# Mutating a minibinder against UvrY

The target is the response regulator UvrY from an unclassified Variovorax, possibly just one domain of it.

Target sequence: MTTPDLRPGPRLRVVLVEDDPALSARFAQLLRALDGAELAFTASTDADASAWLDAHPHGWDLALIDVFLASGHGFRVLRHCQHRAPGQKVVMMSNYDRDPMRQRALDAGADAFFEKATQLEELIAFCVAHRR

Starting minibinder: SKEEEIEKYIEKFKKLKETEGYKSMENLVLDMFTEFSLKEVVDIILEVLGPEEIVDFLESMNPEMAKFLLRELMKDPEFRKYFEERLQ

Predicted starting complex, target first:
């Protein structure tokens, strides 16, 4: 007898740092549709994101951080993730898809960098696949 | 100290302005994001460049970064006045 493995896996707890409300709603919708991930927190500023991350050092598995925010920038948030546990991943994202932006994100300690406009669903799928 | 690091970047920015041009300056701004808040980055730009040079710099760079920096630059009253007068 062959049956699918229906064991629930641990849900990926995602922190989203994005100031565009339409894009934030899109991320929330995609995460709900991907079963296996949930949105633990959303922030629109680097200050709010940094404060939440400092207050919840173990409350998240993945941080998705936009480089350009209406108030601040994502590298400030990344600094607050410097001492994260090995299982916690940080992904920077932007439409500024040139080296040297990608290289600076990686050098500053991000685990990956993705282009927002073309790789949104791929980014979420990649992150869900790595929660194991 | 932070004051010493800011002065170091002011000197780097001035040198690139004189020797290499706006593309090298854009790359230095990317480096500054790893060190400073957005306000601090914009303050360094305002220290080194006059308003006309800032507009030229913004026109030469990646458009998404230009819009990002412009939003913060417009909080400076003197730059905002120059920019708004230029638009008319």
């Amino acid at each position: 007898m062959t049956t699918p493995d229906l064991r629930p896996g641990p849900r990926l707890r995602v922190v989203l740092v994005e100031d565009d409300p339409a894009l934030s709603a899109r991320f929330a919708q995609l995460l709900r549709a991907l079963d296996g991930a949930e949105l633990a927190f959303t922030a629109s500023t680097d200050a709010d994101a940094s404060a939440w991350l400092d207050a919840h050092p173990h409350g998240w598995d993945l941080a998705l951080i936009d480089v350009f925010l209406a108030s601040g920038h994502g590298f400030r948030v990344l600094r607050h993730c410097q001492h994260r546990a090995p299982g916690q991943k940080v992904v920077m994202m932007s439409n500024y898809d040139r080296d040297p932006m990608r290289q600076r994100a990686l050098d500053a300690g991000a685990d990956a960098f993705f282009e927002k406009a073309t790789q949104l669903e791929e980014l979420i799928a990649f992150c869900v696949a790595h929660r194991r | 100290s932070k004051e010493e690091e800011i002065e170091k970047y002011i000197e780097k920015f001035k040198k690139l302005k004189e020797t290499e041009g706006y593309k090298s300056m854009e790359n230095l701004v990317l480096d500054m994001f790893t060190e400073f808040s957005l306000k601090e980055v914009v303050d360094i730009i305002l220290e080194v460049l006059g308003p006309e040079e800032i507009v030229d710099f913004l026109e030469s760079m990646n458009p998404e970064m230009a819009k990002f920096l412009l939003r913060e630059l417009m909080k400076d009253p003197e730059f905002r006045k120059y920019f708004e007068e230029r638009l008319q």

The structures and binding effects described here, however plausible, were computed and not measured.

## Helix 2 and its neighbours

The first design made L30F/L38V in the starting binder, which served as the current lead. Binder Leu30, in helix 2, had packed against target Tyr96, Pro100, Met101 and Arg104, and Leu38, in helix 3, against target Gly72. Our model suggested that the pair severely hindered recognition. No reliable complex emerged, so neither mutation could be blamed individually.

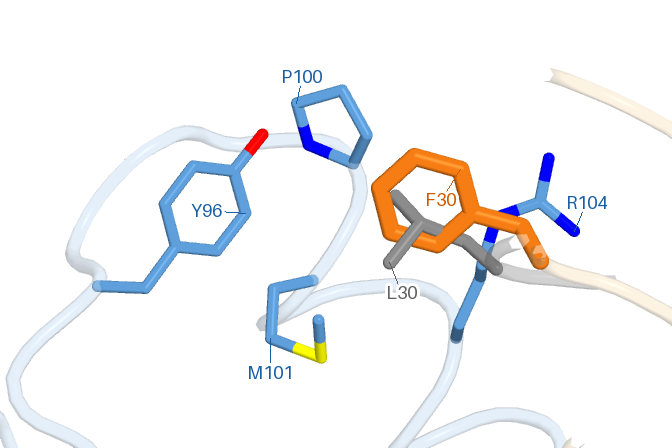
L30F beside target Tyr96, Pro100, Met101 and Arg104, with the old side chain gray, the new one orange and target residues blue. These views use one predicted model apiece and draw its polar contacts as dashes; the text follows the consensus of the predictions, so the two can differ.

Next came D31E/L38F/F68Y. Binder Asp31 had formed a salt bridge with target Arg104, Leu38 had touched target Gly72, and the binder's Phe68, in helix 5, had rested on the target's own Phe68, Gly72 and His73. With these mutations present, the binder's hold was predicted to loosen greatly. Its placement was uncertain, though enlarging three contact residues at once may have crowded the interface.

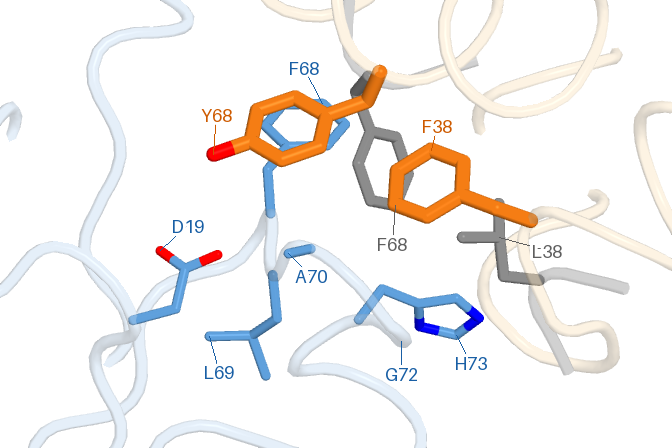
F68Y and L38F near target Phe68, Gly72 and His73.

L30F/F33M paired the change at Leu30, beside target Tyr96 and Met101, with one at binder Phe33, which lay against target Phe68, His73 and Phe75. Predicted affinity fell sharply. Met33 kept all three aromatic partners, but Phe30 lost target Pro100, and binder Asn27 lost its backbone hydrogen bond to target Arg104. New polar contacts formed elsewhere, yet the rigid ring at position 30 may have fitted poorly.

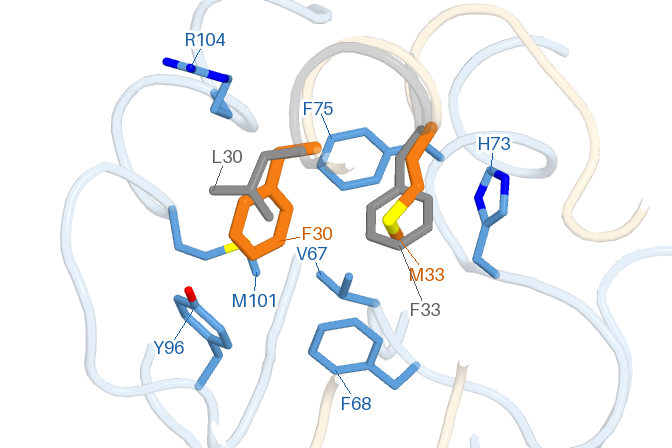
L30F and F33M among target Phe68, His73, Phe75, Tyr96, Met101 and Arg104.

E20L/F33I/F68A changed binder Glu20, a loop residue with no lasting target contact, and the two phenylalanines that shared target Phe68 and His73. By the model's reckoning, this was a far weaker binder than the current lead. It could not be placed with confidence, plausibly because removing both rings stripped away too much hydrophobic packing.

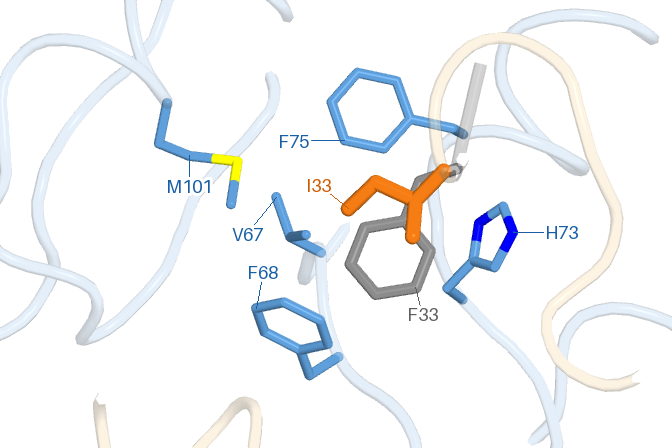
F33I beside target Phe68, His73 and Phe75.

F33M/E72N altered Phe33, on the target's aromatic patch, and binder Glu72, which had no stable partner. The pair strengthened the predicted interaction and became the current lead. Met33 retained the aromatic contacts and added a backbone hydrogen bond to target His73, while Asn72 only grazed target Ala70 and binder Phe68 left target Gly72. Flexible methionine may have let the backbone settle closer, although neither mutation was tested alone. The result also cast suspicion on L30F in the earlier pairing.

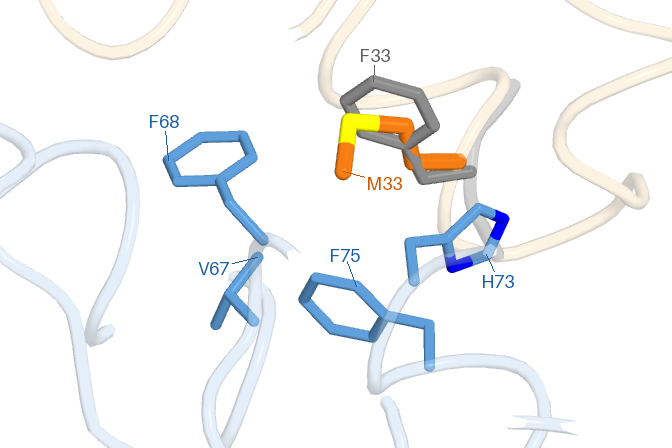
F33M beside target Val67, Phe68, His73 and Phe75.

## The loop after helix 2 and the flanking helices

S37D/F68Y changed binder Ser37, a loop residue against target Arg76, and binder Phe68, against target Phe68 and His73. Our model suggested that this hindered recognition, so it was dropped. Asp37 formed salt bridges with target Arg76 and Arg79, while Tyr68 hydrogen-bonded to the backbone of target Gly72 but lost His73. Since the charge pairing looked favorable, the hydroxyl may have drawn the ring out of a better position.

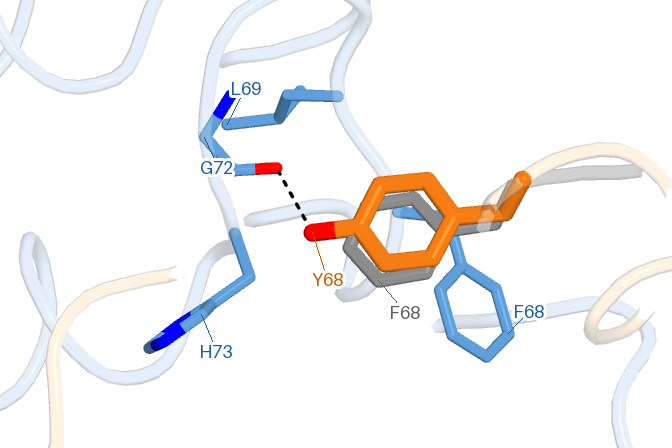
F68Y beside target Phe68, Leu69, Gly72 and His73.

In E35R/L38Q, binder Glu35 had only skimmed target Arg76 and Arg79, and Leu38 had leaned on target Gly72. With both replaced, the binder's grip was expected to stay about the same, and the lead was kept. Arg35 made a backbone hydrogen bond to target Arg79, Gln38 still met Gly72, and contacts around target Arg98 and Arg104 were reshuffled. Position 38 apparently did not need a hydrophobic side chain.

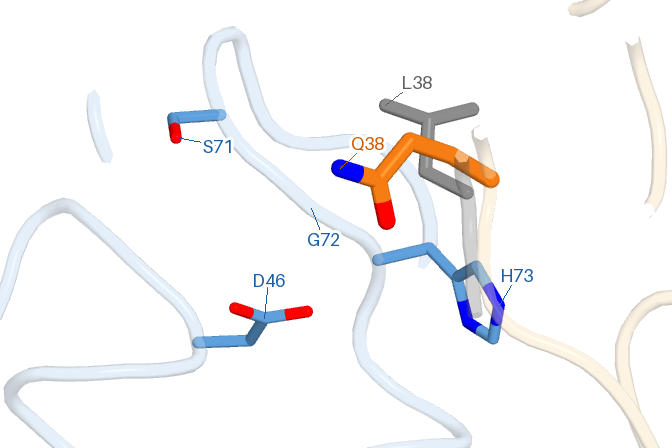
L38Q near target Ser71, Gly72 and His73.

L30Y/D31V/R71I replaced binder Leu30, against target Tyr96, Met101 and Arg104, along with Asp31 and Arg71, which formed salt bridges to target Arg104 and Asp19 respectively. Computed affinity dropped steeply, and no dependable binding geometry was found. Losing two charge pairs while adding bulk at position 30 offered a plausible explanation.

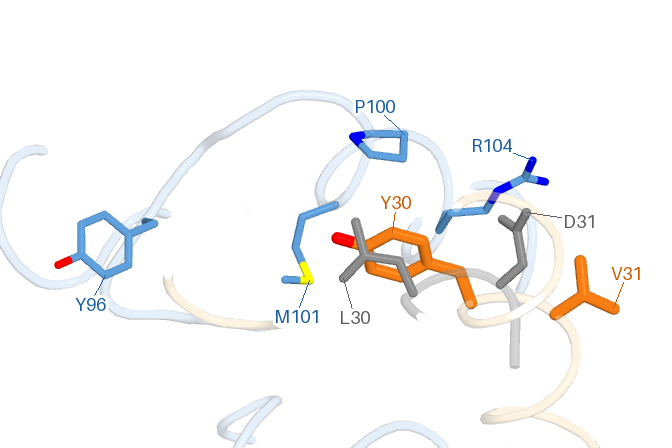
L30Y and D31V beside target Tyr96, Pro100, Met101 and Arg104.

E35W/F68Y combined a change at Glu35, on the fringe of target Arg76 and Arg79, with the loss of binder Phe68 from its place on target Phe68 and His73. The model judged this a much weaker binder than the current lead. Trp35 made little contact, and Tyr68 again traded target His73 for a hydrogen bond to the Gly72 backbone. That repeated trade suggested a poor fit for tyrosine, though tryptophan may have added to the cost.

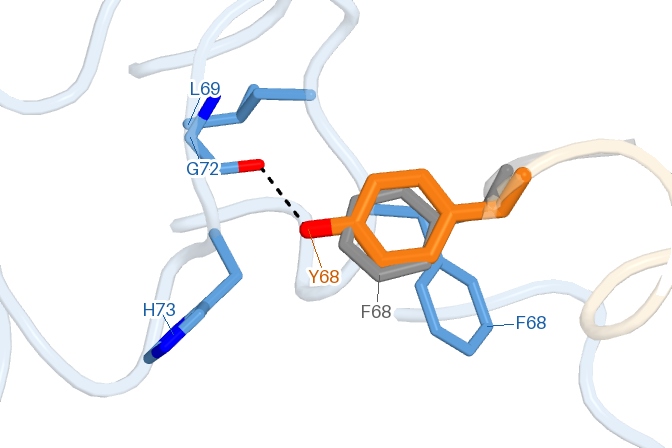
F68Y with target Phe68, Gly72 and His73.

E26M/E35L/F68L replaced binder Glu26, hydrogen-bonded to target Tyr96, the peripheral Glu35, and the ring that met target Phe68 and His73. The main finding was a greatly weakened predicted interaction, with no trustworthy complex to inspect. Methionine could not offer glutamate's hydrogen bond, nor leucine a flat aromatic face, and either loss might have mattered.

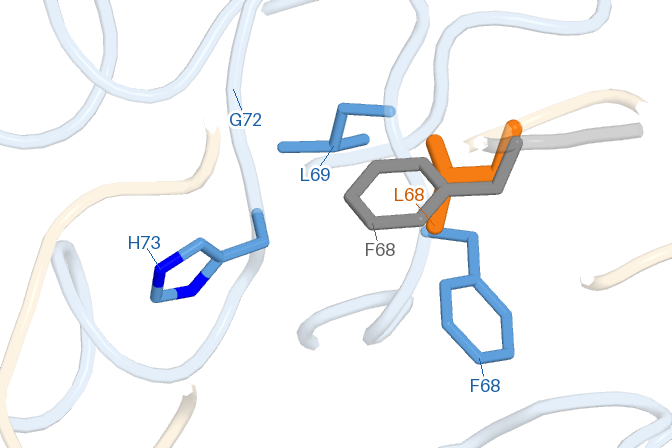
F68L laid onto the earlier design's pose, near target Phe68, Gly72 and His73.

T34Y/F68Q changed binder Thr34, which packed on target Phe75, and binder Phe68, the partner of target Phe68 and His73. Our model suggested that recognition suffered badly, and it left the binder's position unresolved. Tyrosine may have been too large for threonine's space, and glutamine too polar for the aromatic patch.

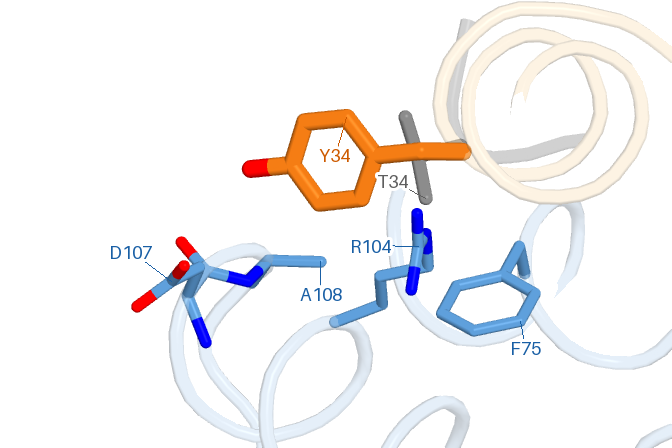
T34Y laid onto the earlier design's pose, near target Phe75 and Arg104.

F36L/S37D/K75H followed. Binder Phe36 had made a backbone hydrogen bond to target His73, Ser37 had touched target Arg76, and Lys75 had brushed target Ala70 and Ser71. With all three mutations present, the predicted hold tightened, and this became the current lead. Leu36 kept the backbone bond, Asp37 formed a salt bridge with target Arg79, and Met33 gained a backbone hydrogen bond to that arginine, while His75 had no consistent contact. An acid beside the target's arginines was a likely contributor, though it was never isolated.

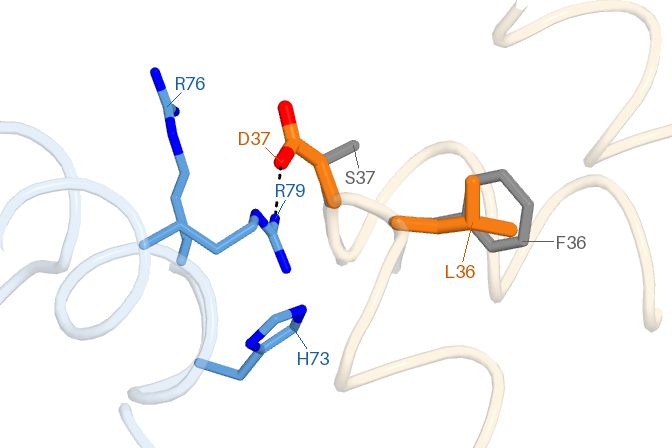
S37D and F36L beside target His73, Arg76 and Arg79.

## Contacts around the target's Gly72 and Tyr96

E35F/E64S/F68Q altered binder Glu35, just within reach of target Arg79; Glu64, against target Phe68 and Asn95; and Phe68, then against target Phe68, Gly72 and His73. Predicted affinity was far lower, and the complex could not be modelled reliably. Two of the mutations shrank side chains that covered the target's Phe68, which may have left that ring poorly buried.

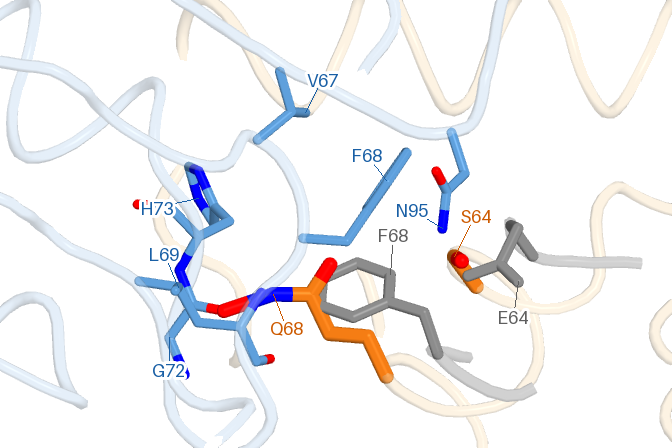
F68Q and E64S near target Phe68, Gly72, His73 and Asn95.

N27S/L38F changed binder Asn27, with its backbone hydrogen bond to target Arg104, and Leu38, next to target Gly72. By the model's estimate, the variant bound more weakly than the current lead. Yet Ser27 added a hydrogen bond to Arg104, Phe38 still touched Gly72, and binder Arg71 regained its salt bridge to target Asp19. These contacts did not explain the decline.

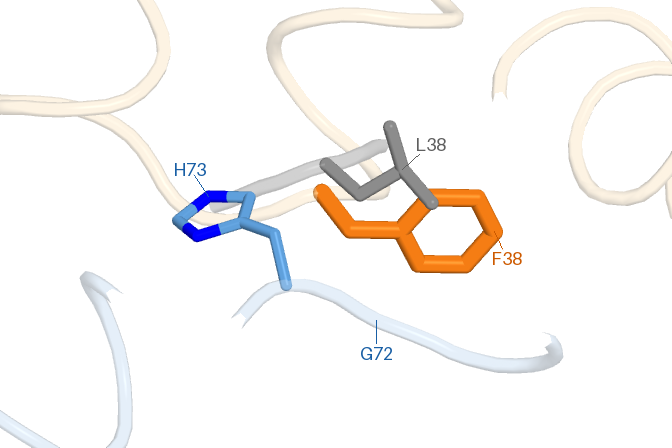
L38F beside target Gly72 and His73.

L30F/D31E/E35L revisited binder Leu30, against target Tyr96, Met101 and Arg104; Asp31, paired with Arg104; and Glu35, at the edge of target Arg79. Together they weakened the modelled interaction considerably. Phe30 kept the same partners and Leu35 stayed peripheral, but Glu31 lost the salt bridge and Met33 lost its backbone bond to target His73. A larger ring and a longer acid may have shifted helix 2, showing how keeping a charge need not keep its pairing.

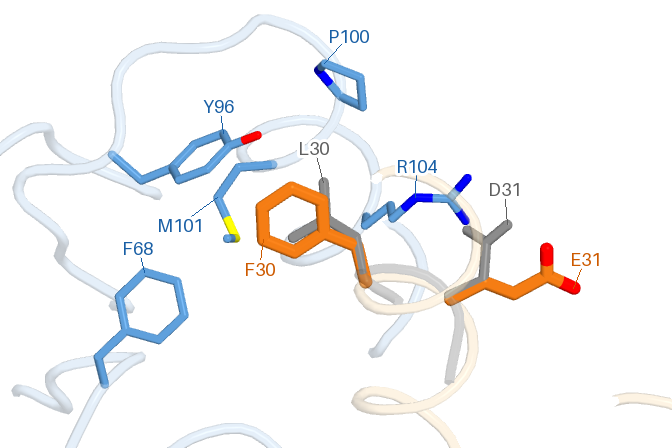
L30F and D31E beside target Tyr96, Pro100, Met101 and Arg104.

L38A/P51Y changed Leu38, against target Gly72, and binder Pro51, in helix 4 with no regular target contact. Our model suggested that the pair enhanced recognition, making it the current lead. Ala38 still touched Gly72, and Tyr51 found no partner. Binder Asn72 gained hydrogen bonds to the backbones of target Leu69 and Gly72, and Arg71 paired with target Asp19, although Asn27 lost its bond to target Arg104. Alanine may have let the target's loop approach helix 5, but an indirect effect of Tyr51 remained possible.

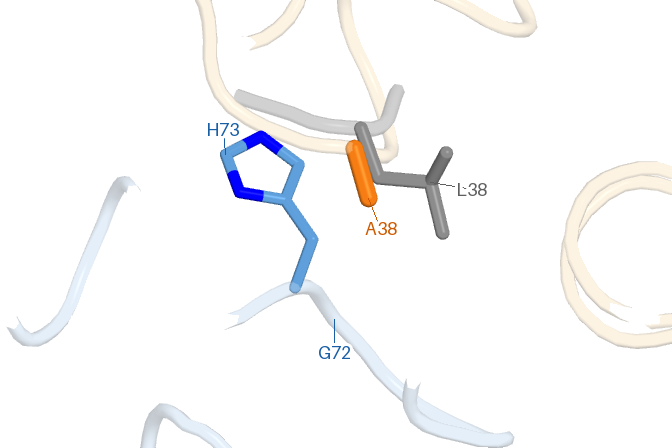
L38A beside target Gly72 and His73.

L30E/N62L replaced binder Leu30 and the loop residue Asn62, both of which packed on target Tyr96. With these in place, the binder's hold was expected to loosen. Glu30 nevertheless hydrogen-bonded to Tyr96 and formed salt bridges with target Arg98 and Arg104, while Leu62 touched Tyr96 and Arg98. The cost of stripping water from a charge beside target Met101 may have outweighed the new bonds.

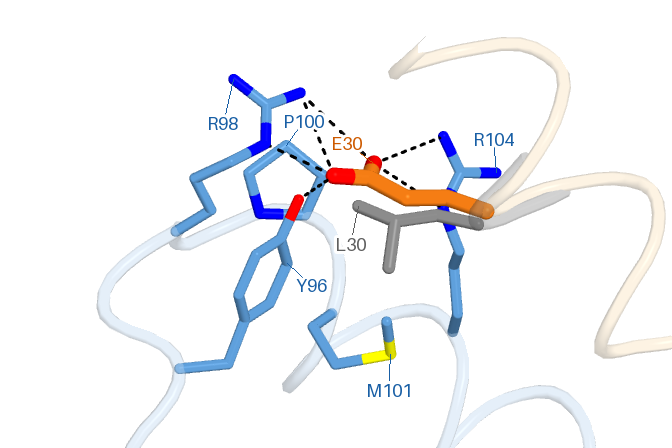
L30E among target Tyr96, Arg98, Met101 and Arg104.

In E26S/L36M, binder Glu26 had both packed against and hydrogen-bonded to target Tyr96, and Leu36 had made backbone hydrogen bonds to target His73 and Arg79. Computed affinity went down markedly. Ser26 no longer contacted the target, probably being too short, and Met36 kept only the His73 bond. Either loss could have contributed.

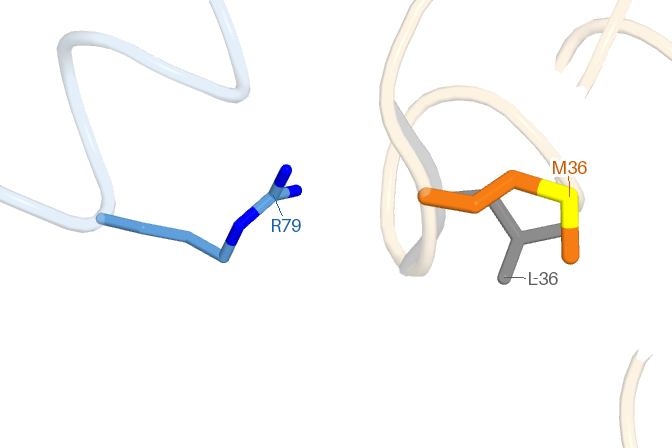
L36M beside target Arg79.

R71K/N72E changed binder Arg71, which paired with target Asp19 and packed on Ala70, and Asn72, bonded to the backbones of target Leu69 and Gly72. The model rated the variant about as good a binder as the current lead, which was retained. Lys71 made only glancing contact, Glu72 kept just the Gly72 bond, and binder His75 lost a hydrogen bond to the target Ala70 backbone. These polar contacts therefore seemed to contribute little overall.

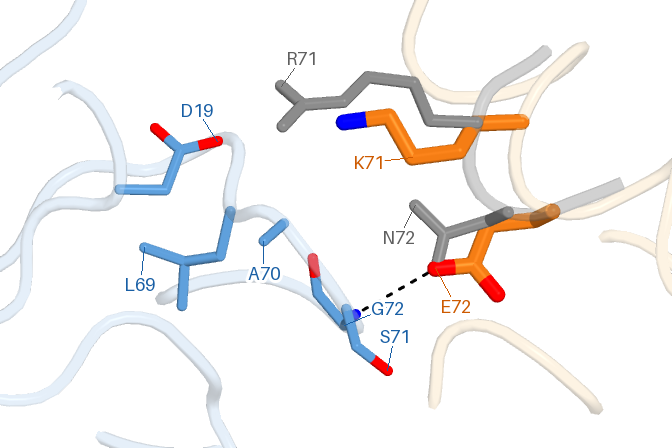
N72E and R71K near target Asp19, Leu69, Ala70 and Gly72.

## What the target wants from a binder

The best design carried F33M/F36L/S37D/L38A/P51Y/E72N/K75H. It was predicted to bind far better than the starting binder, with a confidently modelled interface.

Final sequence: SKEEEIEKYIEKFKKLKETEGYKSMENLVLDMMTELDAKEVVDIILEVLGYEEIVDFLESMNPEMAKFLLRNLMHDPEFRKYFEERLQ

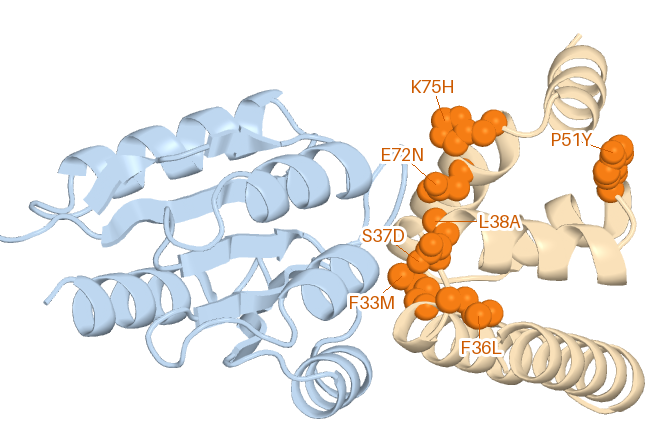
The whole final complex, with the target pale blue, the binder pale orange and side chains that differ from the start as orange spheres.

The predictions favored hydrophobic packing on the target's Phe68, His73, Phe75 and Tyr96, supplied by binder Leu30, Met33, Thr34, Met65 and Phe68. Every design that replaced binder Leu30 or Phe68 fared worse, although each carried other mutations too. Around this core, they favored Glu26 reaching target Tyr96, the short acid Asp31 at target Arg104, and Asp37 by target Arg76 and Arg79. The binder's backbone at positions 33 to 36 supplied hydrogen bonds to target His73 and Arg79, and a small residue at 38 appeared to suit target Gly72. Binder positions 71 and 72 looked more forgiving.

The predictions argued against aromatic or charged residues at binder position 30, against shrinking the ring at 68 or giving it a hydroxyl, and against shortening Glu26. Extra hydrogen bonds and salt bridges did not reliably raise predicted affinity when the hydrophobic core changed with them.